Side-chain swaps in an antibody against a DNA methyltransferase

The target, an adenine-specific, site-specific DNA-methyltransferase from Actinomyces ruminicola, or possibly one domain of it: MANQAELGQFFTPTAVARIMADLVHLPASGTLRVLDPGAGSGMLSAAVVDRVRRERPDVQVSVTAVELDQRLWPVLADTLADCAAESGVRTSLVKSDFVQWALHTDERFDVVIQNPPYHKKGVSILVPVGGG

The starting antibody Fv: VH: QVQLVQSGAEVKKPGASVKVSCKASGYTSNLYFIHWVRQAPGQGLEWIGEFFIARGKPNYNEKFKSKATMTVDTSTNTAYMELSSLRSEDTAVYYCASSPVNGSFGILDYWGQGTLVTVSS VL: DIQMTQSPSSLSASVGDRVTITCSASSSIDYLYWYQQKPGKAPKLLIYDASNLQSGVPSRFSGSGSGTDYTFTISSLQPEDIATYYCQQYGLGRYTFGQGTKVEIK

Computed backbone of the complex, before any changes:
């Protein structure tokens, strides 16, 4: 059997990441612009991309993943490359503090995804970012 | 900064194959696409396909799926396109172009100088 | 299978003239680009995402439009603008060029 990376466009996300991705409102067409402001290893971003490619193949996905911790950059880059191997997916890895980057960007996003700040694992309600 | 340099002109007979190269420099990572585009004499531009360097994954225009084979040599950062079973209608300039993974959807930022392939008996 | 139709296929204008080229899609598209190709040269990107000027491109070039109808304008034609201009769309892993518009000086 081929491993999960060889079988498709995405890693298999953890159950938590899949639950959080399932809460995202997907458009019927066009481009979904996703911001992952504390991307970590990219599991949330990958879960959203996987869901879009599976459920809305007519929707193009742009992921901007922000991560300050240089120890996470290699694994995040690898996750994003797997996502970008699928048609209709583009990715950007932003090596920055999110607040510093956000103060200087005029990019607009439809969805912001992130884990909650608490100790226990939970599902966050993701709120679309409707402007710069 | 990004530069794409293609192999030289080729003259071939019908039925032969040709392999065109495109050497990329100036990218700091393998997170980019190489595209192939052709232009027959006096004609417009026609997209052949794209290849994601980081994962070795091609996406062909269906019209060219049986004609063109795209590959890459990661040790030399050189993309290749092989055209098989050449006919006179395959006479064209063949361009490579590139775009980064974080660029706009469908953008073709940088272009090679083109490779003329002439197919004549 | 999106078809892109440019109009006109060729034009001749004087230095200083305003030049307008249109590109029509067979159905609504999200991403459109304009390229300049001078004789014997590779295409060069001028306009990205329908209306954004690529770095280093003179401000006399502009683009506009959405949906199925897009316009490319040279506000004051210069001798170095002799070229063929192409629109190009992208959608769902597919790239389509218009047939081109040849621009010449009278």
């Amino acid at each position: 059997m081929a491993n999960q990376a060889e079988l498709g466009q995405f890693f298999t996300p953890t159950a938590v990441a899949r639950i959080m991705a399932d809460l995202v409102h997907l458009p019927a067409s066009g481009t979904l612009r996703v911001l992952d402001p504390g991307a970590g290893s990219g599991m949330l971003s990958a879960a959203v991309v996987d869901r879009v490619r599976r459920e809305r193949p007519d929707v193009q996905v742009s992921v901007t993943a922000v991560e300050l911790d240089q120890r996470l950059w290699p694994v995040l880059a690898d996750t994003l490359a797997d996502c970008a191997a699928e048609s209709g997916v583009r990715t950007s890895l932003v090596k920055s503090d999110f607040v510093q980057w956000a103060l200087h960007t005029d990019e607009r996003f439809d969805v912001v995804i992130q884990n909650p700040p608490y100790h226990k694992k939970g599902v966050s309600i993701l709120v679309p970012v409707g402007g710069g | 900064q990004v530069q794409l340099v293609q192999s030289g002109a080729e003259v071939k007979k019908p039925g032969a194959s040709v392999k065109v190269s495109c050497k990329a420099s100036g990218y700091t990572s393998n997170l980019y696409f190489i595209h192939w585009v052709r232009q027959a004499p006096g004609q417009g531009l026609e997209w052949i396909g794209e290849f994601f360097i980081a994962r070795g994954k091609p996406n062909y225009n269906e019209k060219f799926k049986s004609k063109a084979t795209m590959t890459v040599d990661t040790s030399t950062n050189t993309a290749y396109m092989e055209l098989s079973s050449l006919r006179s209608e395959d006479t064209a300039v063949y361009y490579c172009a590139s775009s980064p993974v974080n660029g706009s959807f469908g953008i073709l930022d940088y272009w090679g100088q083109g490779t003329l392939v002439t197919v004549s008996s | 299978d999106i078809q892109m139709t440019q109009s006109p296929s060729s034009l001749s204008a004087s230095v200083g003239d305003r030049v307008t080229i249109t590109c029509s899609a067979s159905s609504s598209i999200d991403y459109l680009y304009w390229y300049q190709q001078k004789p014997g040269k590779a295409p060069k990107l001028l306009i990205y995402d329908a209306s954004n000027l690529q770095s280093g491109v003179p401000s006399r070039f502009s683009g506009s439009g959405s949906g199925t109808d897009y316009t490319f304008t040279i506000s004051s034609l210069q001798p170095e603008d002799i070229a063929t201009y192409y629109c190009q769309q992208y959608g769902l892993g597919r790239y389509t060029f218009g047939q081109g518009t040849k621009v010449e000086i009278k």

The site combines a helical face of the target, from Ala77 to Ala85, with strands carrying Thr31, Gln60 to Ser62 and Val89 to Ser92, and the loops beside them. Antibody residues are marked heavy or light, all others belong to the target, and numbering is sequential along each chain. None of these antibodies has been made or assayed, so every structure and outcome is a prediction. Each trial starts from the best design so far, called the baseline.

What happens with alanine in place of heavy Leu31, isoleucine in place of heavy Val101 and tyrosine in place of heavy Phe105? The leucine grazes Ala81, the valine makes a backbone-to-backbone hydrogen bond with Thr91, and the phenylalanine lies across Gln60 to Ser62 and Gly88 to Arg90.

Predicted binding is far weaker, and the variant has no reliable pose. An added hydroxyl may be hard to bury against the strands, but any of the swaps could be responsible.

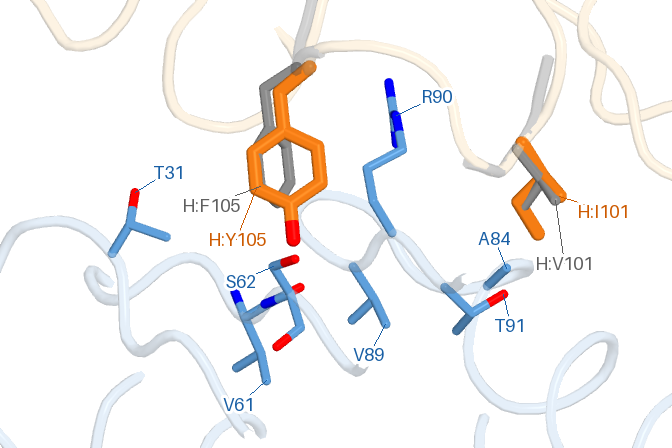
Heavy Phe105 to tyrosine and heavy Val101 to isoleucine are overlaid on the baseline pose, with old side chains gray, new ones orange and target residues, including Val61, Arg90 and Thr91, blue. The close-ups each come from a single predicted structure, whose polar contacts are dashed; the text follows the consensus of the predictions, so the two can differ.

How does arginine fare in place of heavy Gly103, which only brushes Arg90?

It underperforms badly in silico, with no dependable placement on the target. A long cation may be repelled by Arg90, or may simply be too large here.

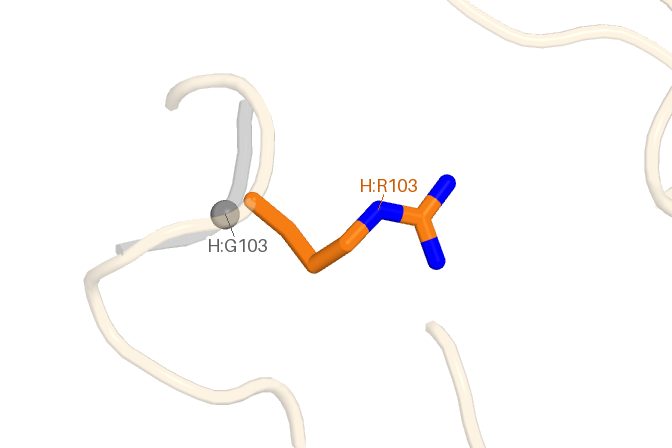
Heavy Gly103 to arginine is overlaid on the baseline pose, with no target residue near enough to draw.

What follows from glutamine in place of heavy Leu31, tyrosine in place of heavy Phe33 and lysine in place of heavy Arg55? The leucine grazes Ala81 and the phenylalanine rests on Arg90. The arginine forms salt bridges with Asp78 and Asp82, bonds to the Asp78 backbone and lies against Ala81 and Ala85.

Predicted affinity rises, and all three swaps enter the baseline. The tyrosine stays against Arg90 and adds hydrogen bonds to it and to the Ala84 backbone. The lysine keeps the salt bridges, loses the backbone bond and adds packing against Asp82, while the glutamine skims Ala77 and Ala81. The new hydroxyl is a plausible contributor, though its effect is not isolated.

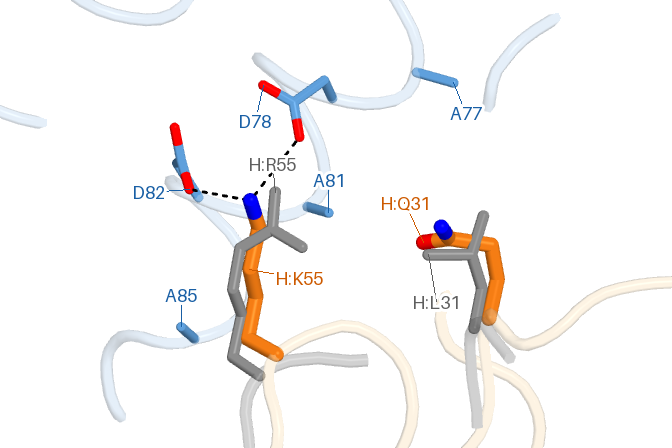
Heavy Arg55 to lysine and heavy Leu31 to glutamine appear beside Ala77, Asp78, Ala81, Asp82 and Ala85.

What about asparagine in place of light Gly91, which has only a glancing contact with Gln60?

The swap is predicted to be beneficial and is carried forward. The asparagine also hardly reaches Gln60, so the contacts do not explain the gain.

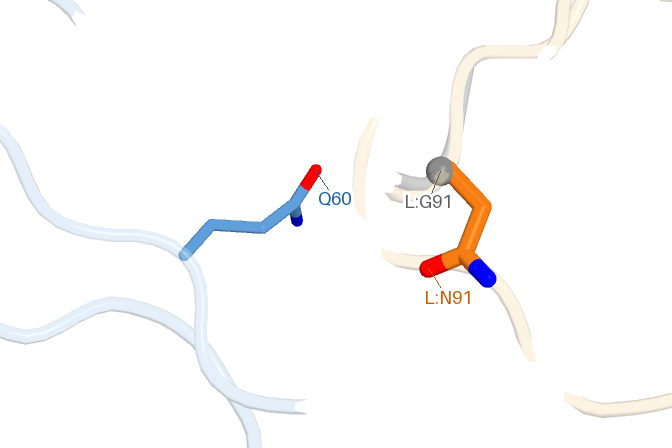
Light Gly91 to asparagine is shown with Gln60.

What is the effect of isoleucine in place of light Leu92 and arginine in place of light Gly93? The leucine sits against Asp58 and Gln60, with its backbone hydrogen-bonded to the latter. The glycine grazes Ser87 and Gly88.

Predicted affinity falls steeply, and no trustworthy pose emerges. Branching near the backbone, or bulk where there was no side chain, could distort this loop.

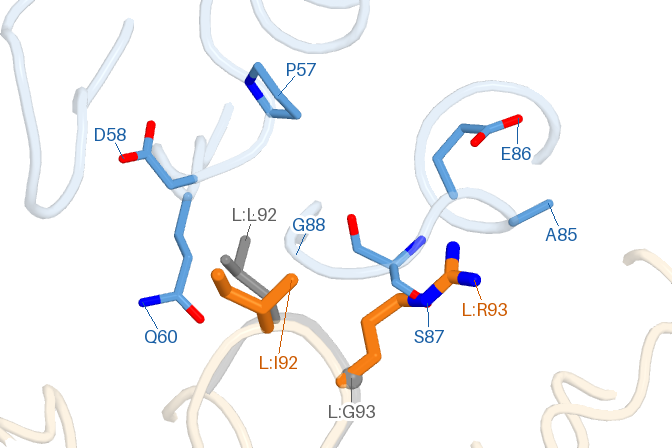
Light Leu92 to isoleucine and light Gly93 to arginine are overlaid on the baseline pose near Asp58, Gln60, Ser87 and Gly88.

How does the design respond to proline in place of heavy Val101 and lysine in place of light Leu92? The valine pairs backbones with Thr91, and the leucine contacts Asp58 and Gln60.

Predicted binding is much weaker. The proline keeps the Thr91 bond. The lysine lies against Asp58 and forms a salt bridge with it, but lets go of Gln60. Heavy Lys57 also loses its bond to the Ala85 backbone, and heavy Phe105 leaves Ser62. The new charge pair apparently cannot repay these losses, though the blame cannot be divided between the swaps.

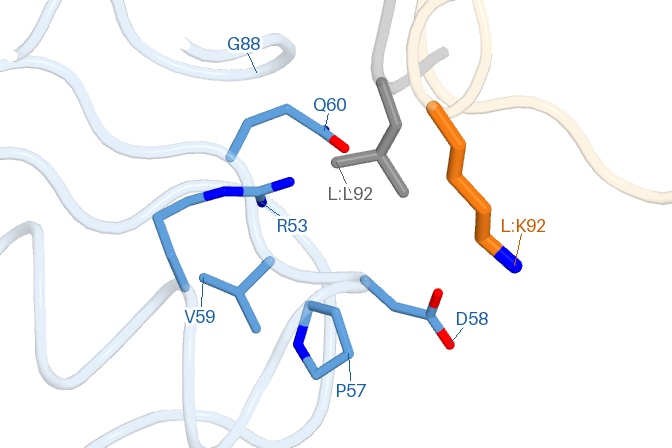
Light Leu92 to lysine appears among Arg53, Pro57, Asp58 and Gln60.

What does glutamate do in place of heavy Ser104, which lies at the fringe of Arg90?

It is predicted to be neutral, and the baseline stands. The glutamate stays at that fringe without forming a salt bridge, which probably explains why the complementary charge earns nothing.

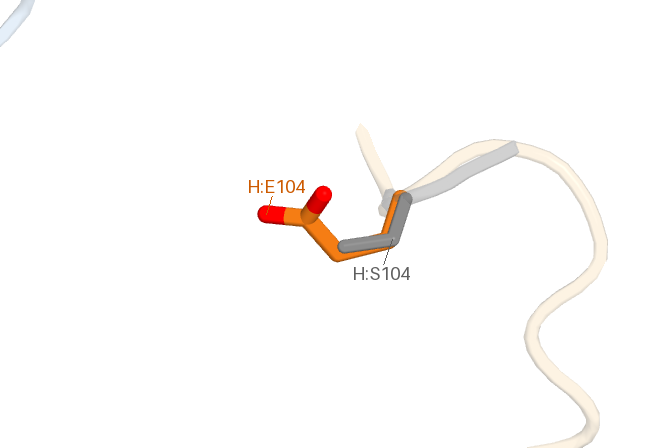
Heavy Ser104 to glutamate is shown, with no target residue close enough to draw.

What comes of aspartate in place of heavy Gln31 and serine in place of heavy Gly103? The glutamine skims Ala77 and Ala81, and the glycine brushes Arg90.

Predicted affinity is about the same, so neither swap is kept. The aspartate just reaches Ala81, and the serine just reaches Arg90. Unless their effects cancel, both positions seem to accept a small polar side chain.

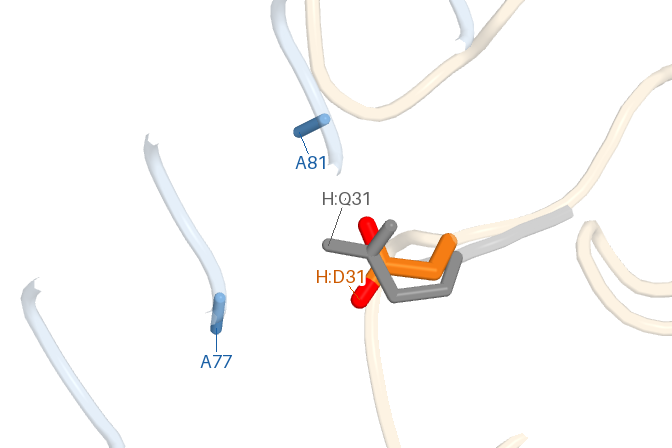
Heavy Gln31 to aspartate appears with Ala77 and Ala81.

How does the present baseline take arginine in place of heavy Gly103, still in faint contact with Arg90?

Predicted binding is again far weaker, without a credible pose. Since serine appears tolerated, arginine's size or charge is a likelier cause than the loss of glycine itself.

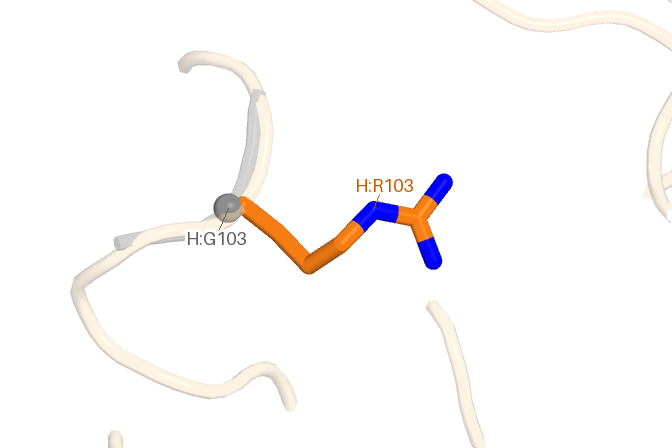
Heavy Gly103 to arginine is shown, with no target residue within drawing range.

What happens with leucine in place of heavy Ile53, which has no consistent contact with the target?

The variant matches the baseline in silico and is not adopted. Leucine finds no lasting partner either, so exchanging these similar side chains probably leaves the interface undisturbed.

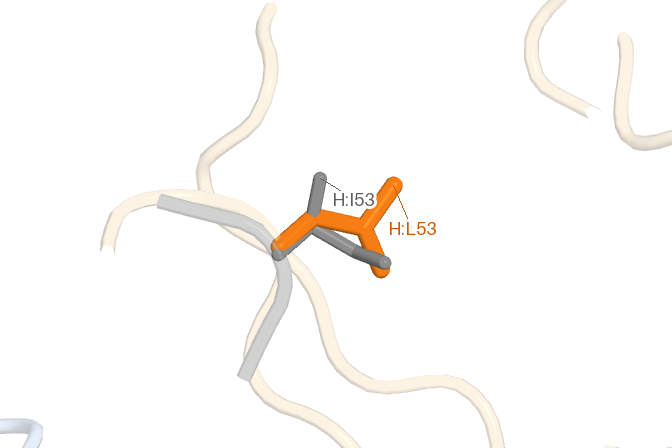
Heavy Ile53 to leucine is shown, with no target residue near enough to include.

What about glycine in place of heavy Ser104 and asparagine in place of light Tyr90? The serine grazes Arg90, while the tyrosine leans on Gln60 and hydrogen-bonds to the Gly88 backbone.

The pair is predicted to be deleterious. The glycine still grazes Arg90, but the asparagine scarcely meets Gln60 and makes no bond to Gly88. Hydrogen bonds from heavy Val101 to Thr91 and light Tyr31 to Thr31 disappear. In exchange, heavy Glu50 forms a salt bridge with Arg90, and light Asp30 meets Gly30 and bonds to the Thr31 backbone. Asparagine is probably too short for the tyrosine's job, although a looser heavy loop could also contribute.

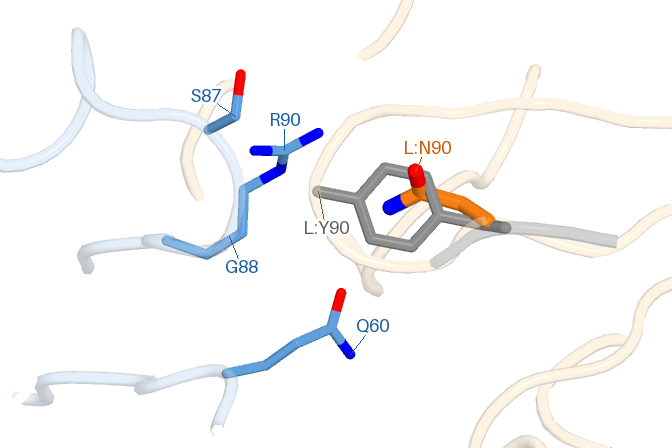
Light Tyr90 to asparagine appears with Gln60, Ser87, Gly88 and Arg90.

What results from tryptophan in place of heavy Phe105 and alanine in place of heavy Gly106? The phenylalanine covers the patch around Val61 and Val89, and the glycine brushes Arg90.

Predicted affinity falls sharply. The tryptophan covers the same residues and the alanine remains marginal. Light Asp30 gains hydrogen bonds to Thr31, but heavy Val101 loses its bond to Thr91. Extra bulk at either position may push the heavy loop out of alignment with that strand.

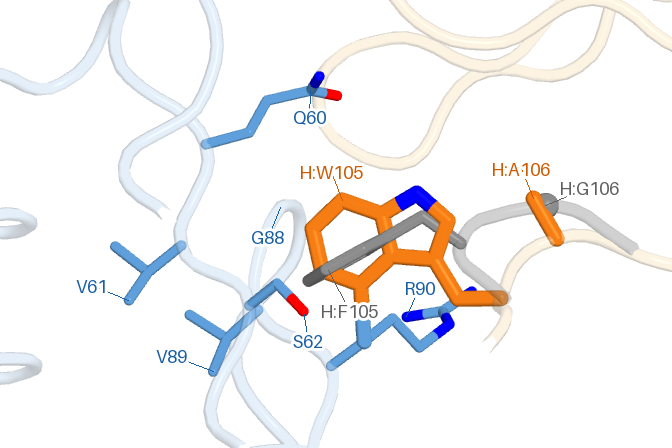
Heavy Phe105 to tryptophan and heavy Gly106 to alanine appear by Gln60 to Ser62 and Gly88 to Arg90, with the baseline overlaid on the new pose.

How do glutamate in place of light Asp30 and asparagine in place of light Tyr31 fare? The aspartate skims Gly30 and Gln60, and the tyrosine hydrogen-bonds to Thr31.

This variant outperforms the baseline in silico and replaces it. The glutamate settles against Gly30, the asparagine hydrogen-bonds to Gln60, and heavy Phe105 now reaches Thr31. A longer acid beside a smaller polar residue may allow a closer fit, but neither swap can be credited alone.

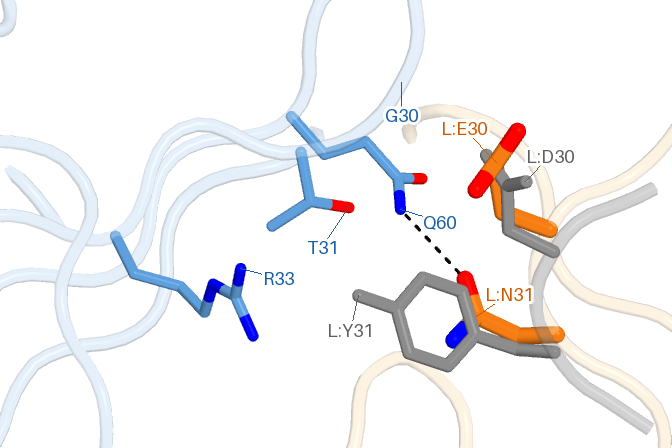
Light Asp30 to glutamate and light Tyr31 to asparagine appear with target Gly30, Thr31, Arg33 and Gln60.

What does leucine do in place of heavy Phe52, whose ring rests on Ala81, Ala84 and Ala85?

Predicted binding is weaker. The leucine holds Ala84 and Ala85 but misses Ala81, and heavy Lys55 slips off Ala85, although heavy Val101 picks up Ala84. The alanines offer a shallow nonpolar surface that a broad ring probably covers better.

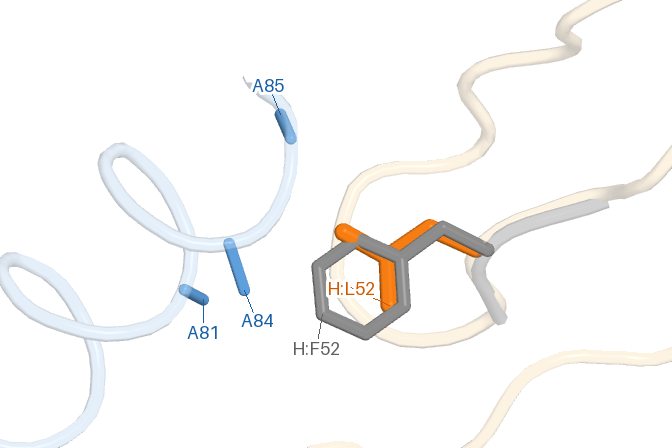
Heavy Phe52 to leucine is shown against Ala81, Ala84 and Ala85.

And what of valine in place of heavy Phe52, over the same alanines?

It is predicted to be strongly deleterious. The packing changes as it does with leucine, and the bonds from heavy Lys57 to Ala85 and light Leu92 to Gln60 also go. Heavy Tyr33 picks up bonds to Arg90 and the Val89 backbone. The progression from phenylalanine through leucine to valine suggests that the cost grows as the side chain shrinks.

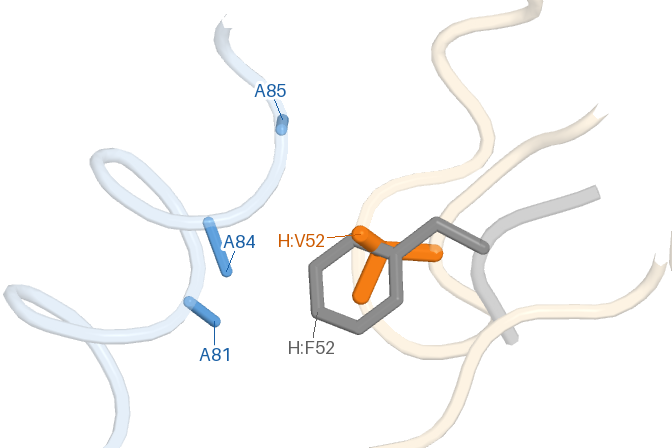
Heavy Phe52 to valine is shown against Ala81, Ala84 and Ala85.

What follows from leucine in place of heavy Lys55, which forms salt bridges with Asp78 and Asp82 and lies along Ala81, Asp82 and Ala85?

Predicted affinity falls. The leucine retains only the Ala81 contact. Arginine and lysine both pair with the aspartates, so this position seems to need length and positive charge.

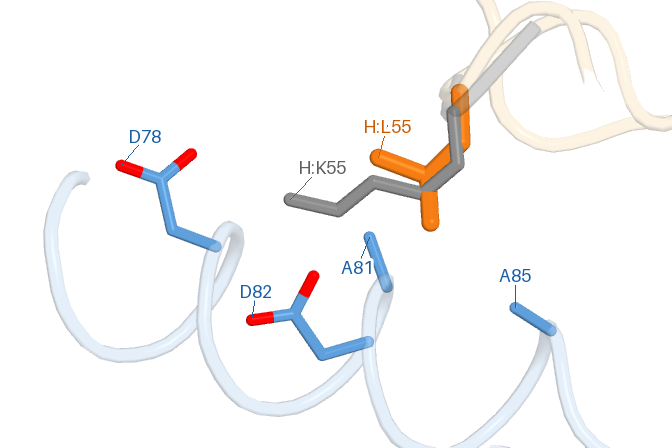
Heavy Lys55 to leucine appears with Asp78, Ala81, Asp82 and Ala85.

What is the effect of arginine alone in place of light Gly93, which grazes Ser87 and Gly88?

The variant underperforms by a wide margin in silico and cannot be placed with confidence. There may be no room for arginine, or the loop may need glycine's backbone freedom. This swap could account for the earlier loss alongside light Ile92, leaving that isoleucine's own effect unknown.

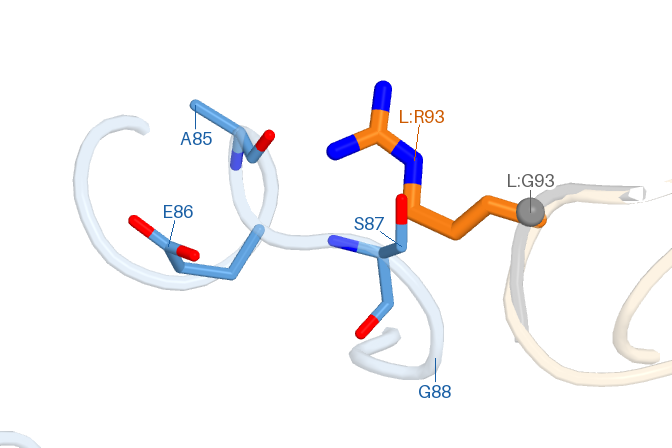
Light Gly93 to arginine is overlaid on the baseline pose near Ala85 to Gly88.

The best design carries heavy Gln31, Tyr33 and Lys55 together with light Glu30, Asn31 and Asn91. Its predicted binding is far stronger than that of the starting antibody, and its interface is modelled with confidence.

Its sequence: VH: QVQLVQSGAEVKKPGASVKVSCKASGYTSNQYYIHWVRQAPGQGLEWIGEFFIAKGKPNYNEKFKSKATMTVDTSTNTAYMELSSLRSEDTAVYYCASSPVNGSFGILDYWGQGTLVTVSS VL: DIQMTQSPSSLSASVGDRVTITCSASSSIENLYWYQQKPGKAPKLLIYDASNLQSGVPSRFSGSGSGTDYTFTISSLQPEDIATYYCQQYNLGRYTFGQGTKVEIK

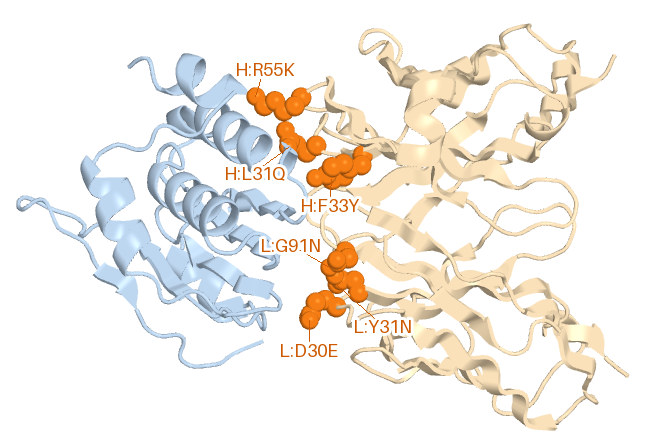
The whole final complex shows the target in pale blue and the antibody in pale orange, with side chains that differ from the start as orange spheres.

Against the target's helix, the predictions favor a broad aromatic ring at heavy 52 over the alanines and a long cation at heavy 55 beside Asp78 and Asp82. Heavy Tyr33 and heavy Lys57 add hydrogen bonds to the helix backbone, with the tyrosine also resting on Arg90.

Across the strands and loops, they favor phenylalanine at heavy 105 and an intact backbone bond from heavy 101 to Thr91, with heavy Asn102 against Ser92. Light Tyr90, light Leu92 and light Asn31 gather around Gln60, the tyrosine also reaching the Gly88 backbone, while light Glu30 meets Gly30. Asparagine is preferred to glycine at light 91, for reasons the contacts leave open.

The predictions disfavor arginine at heavy 103 or light 93, smaller aliphatic residues at heavy 52 and leucine at heavy 55. Combined swaps also caution against enlarging heavy 105 and 106, shortening light 90 or putting lysine at light 92. The modest changes tried at heavy 53 and, with glutamate, at heavy 104 are tolerated but bring no predicted gain.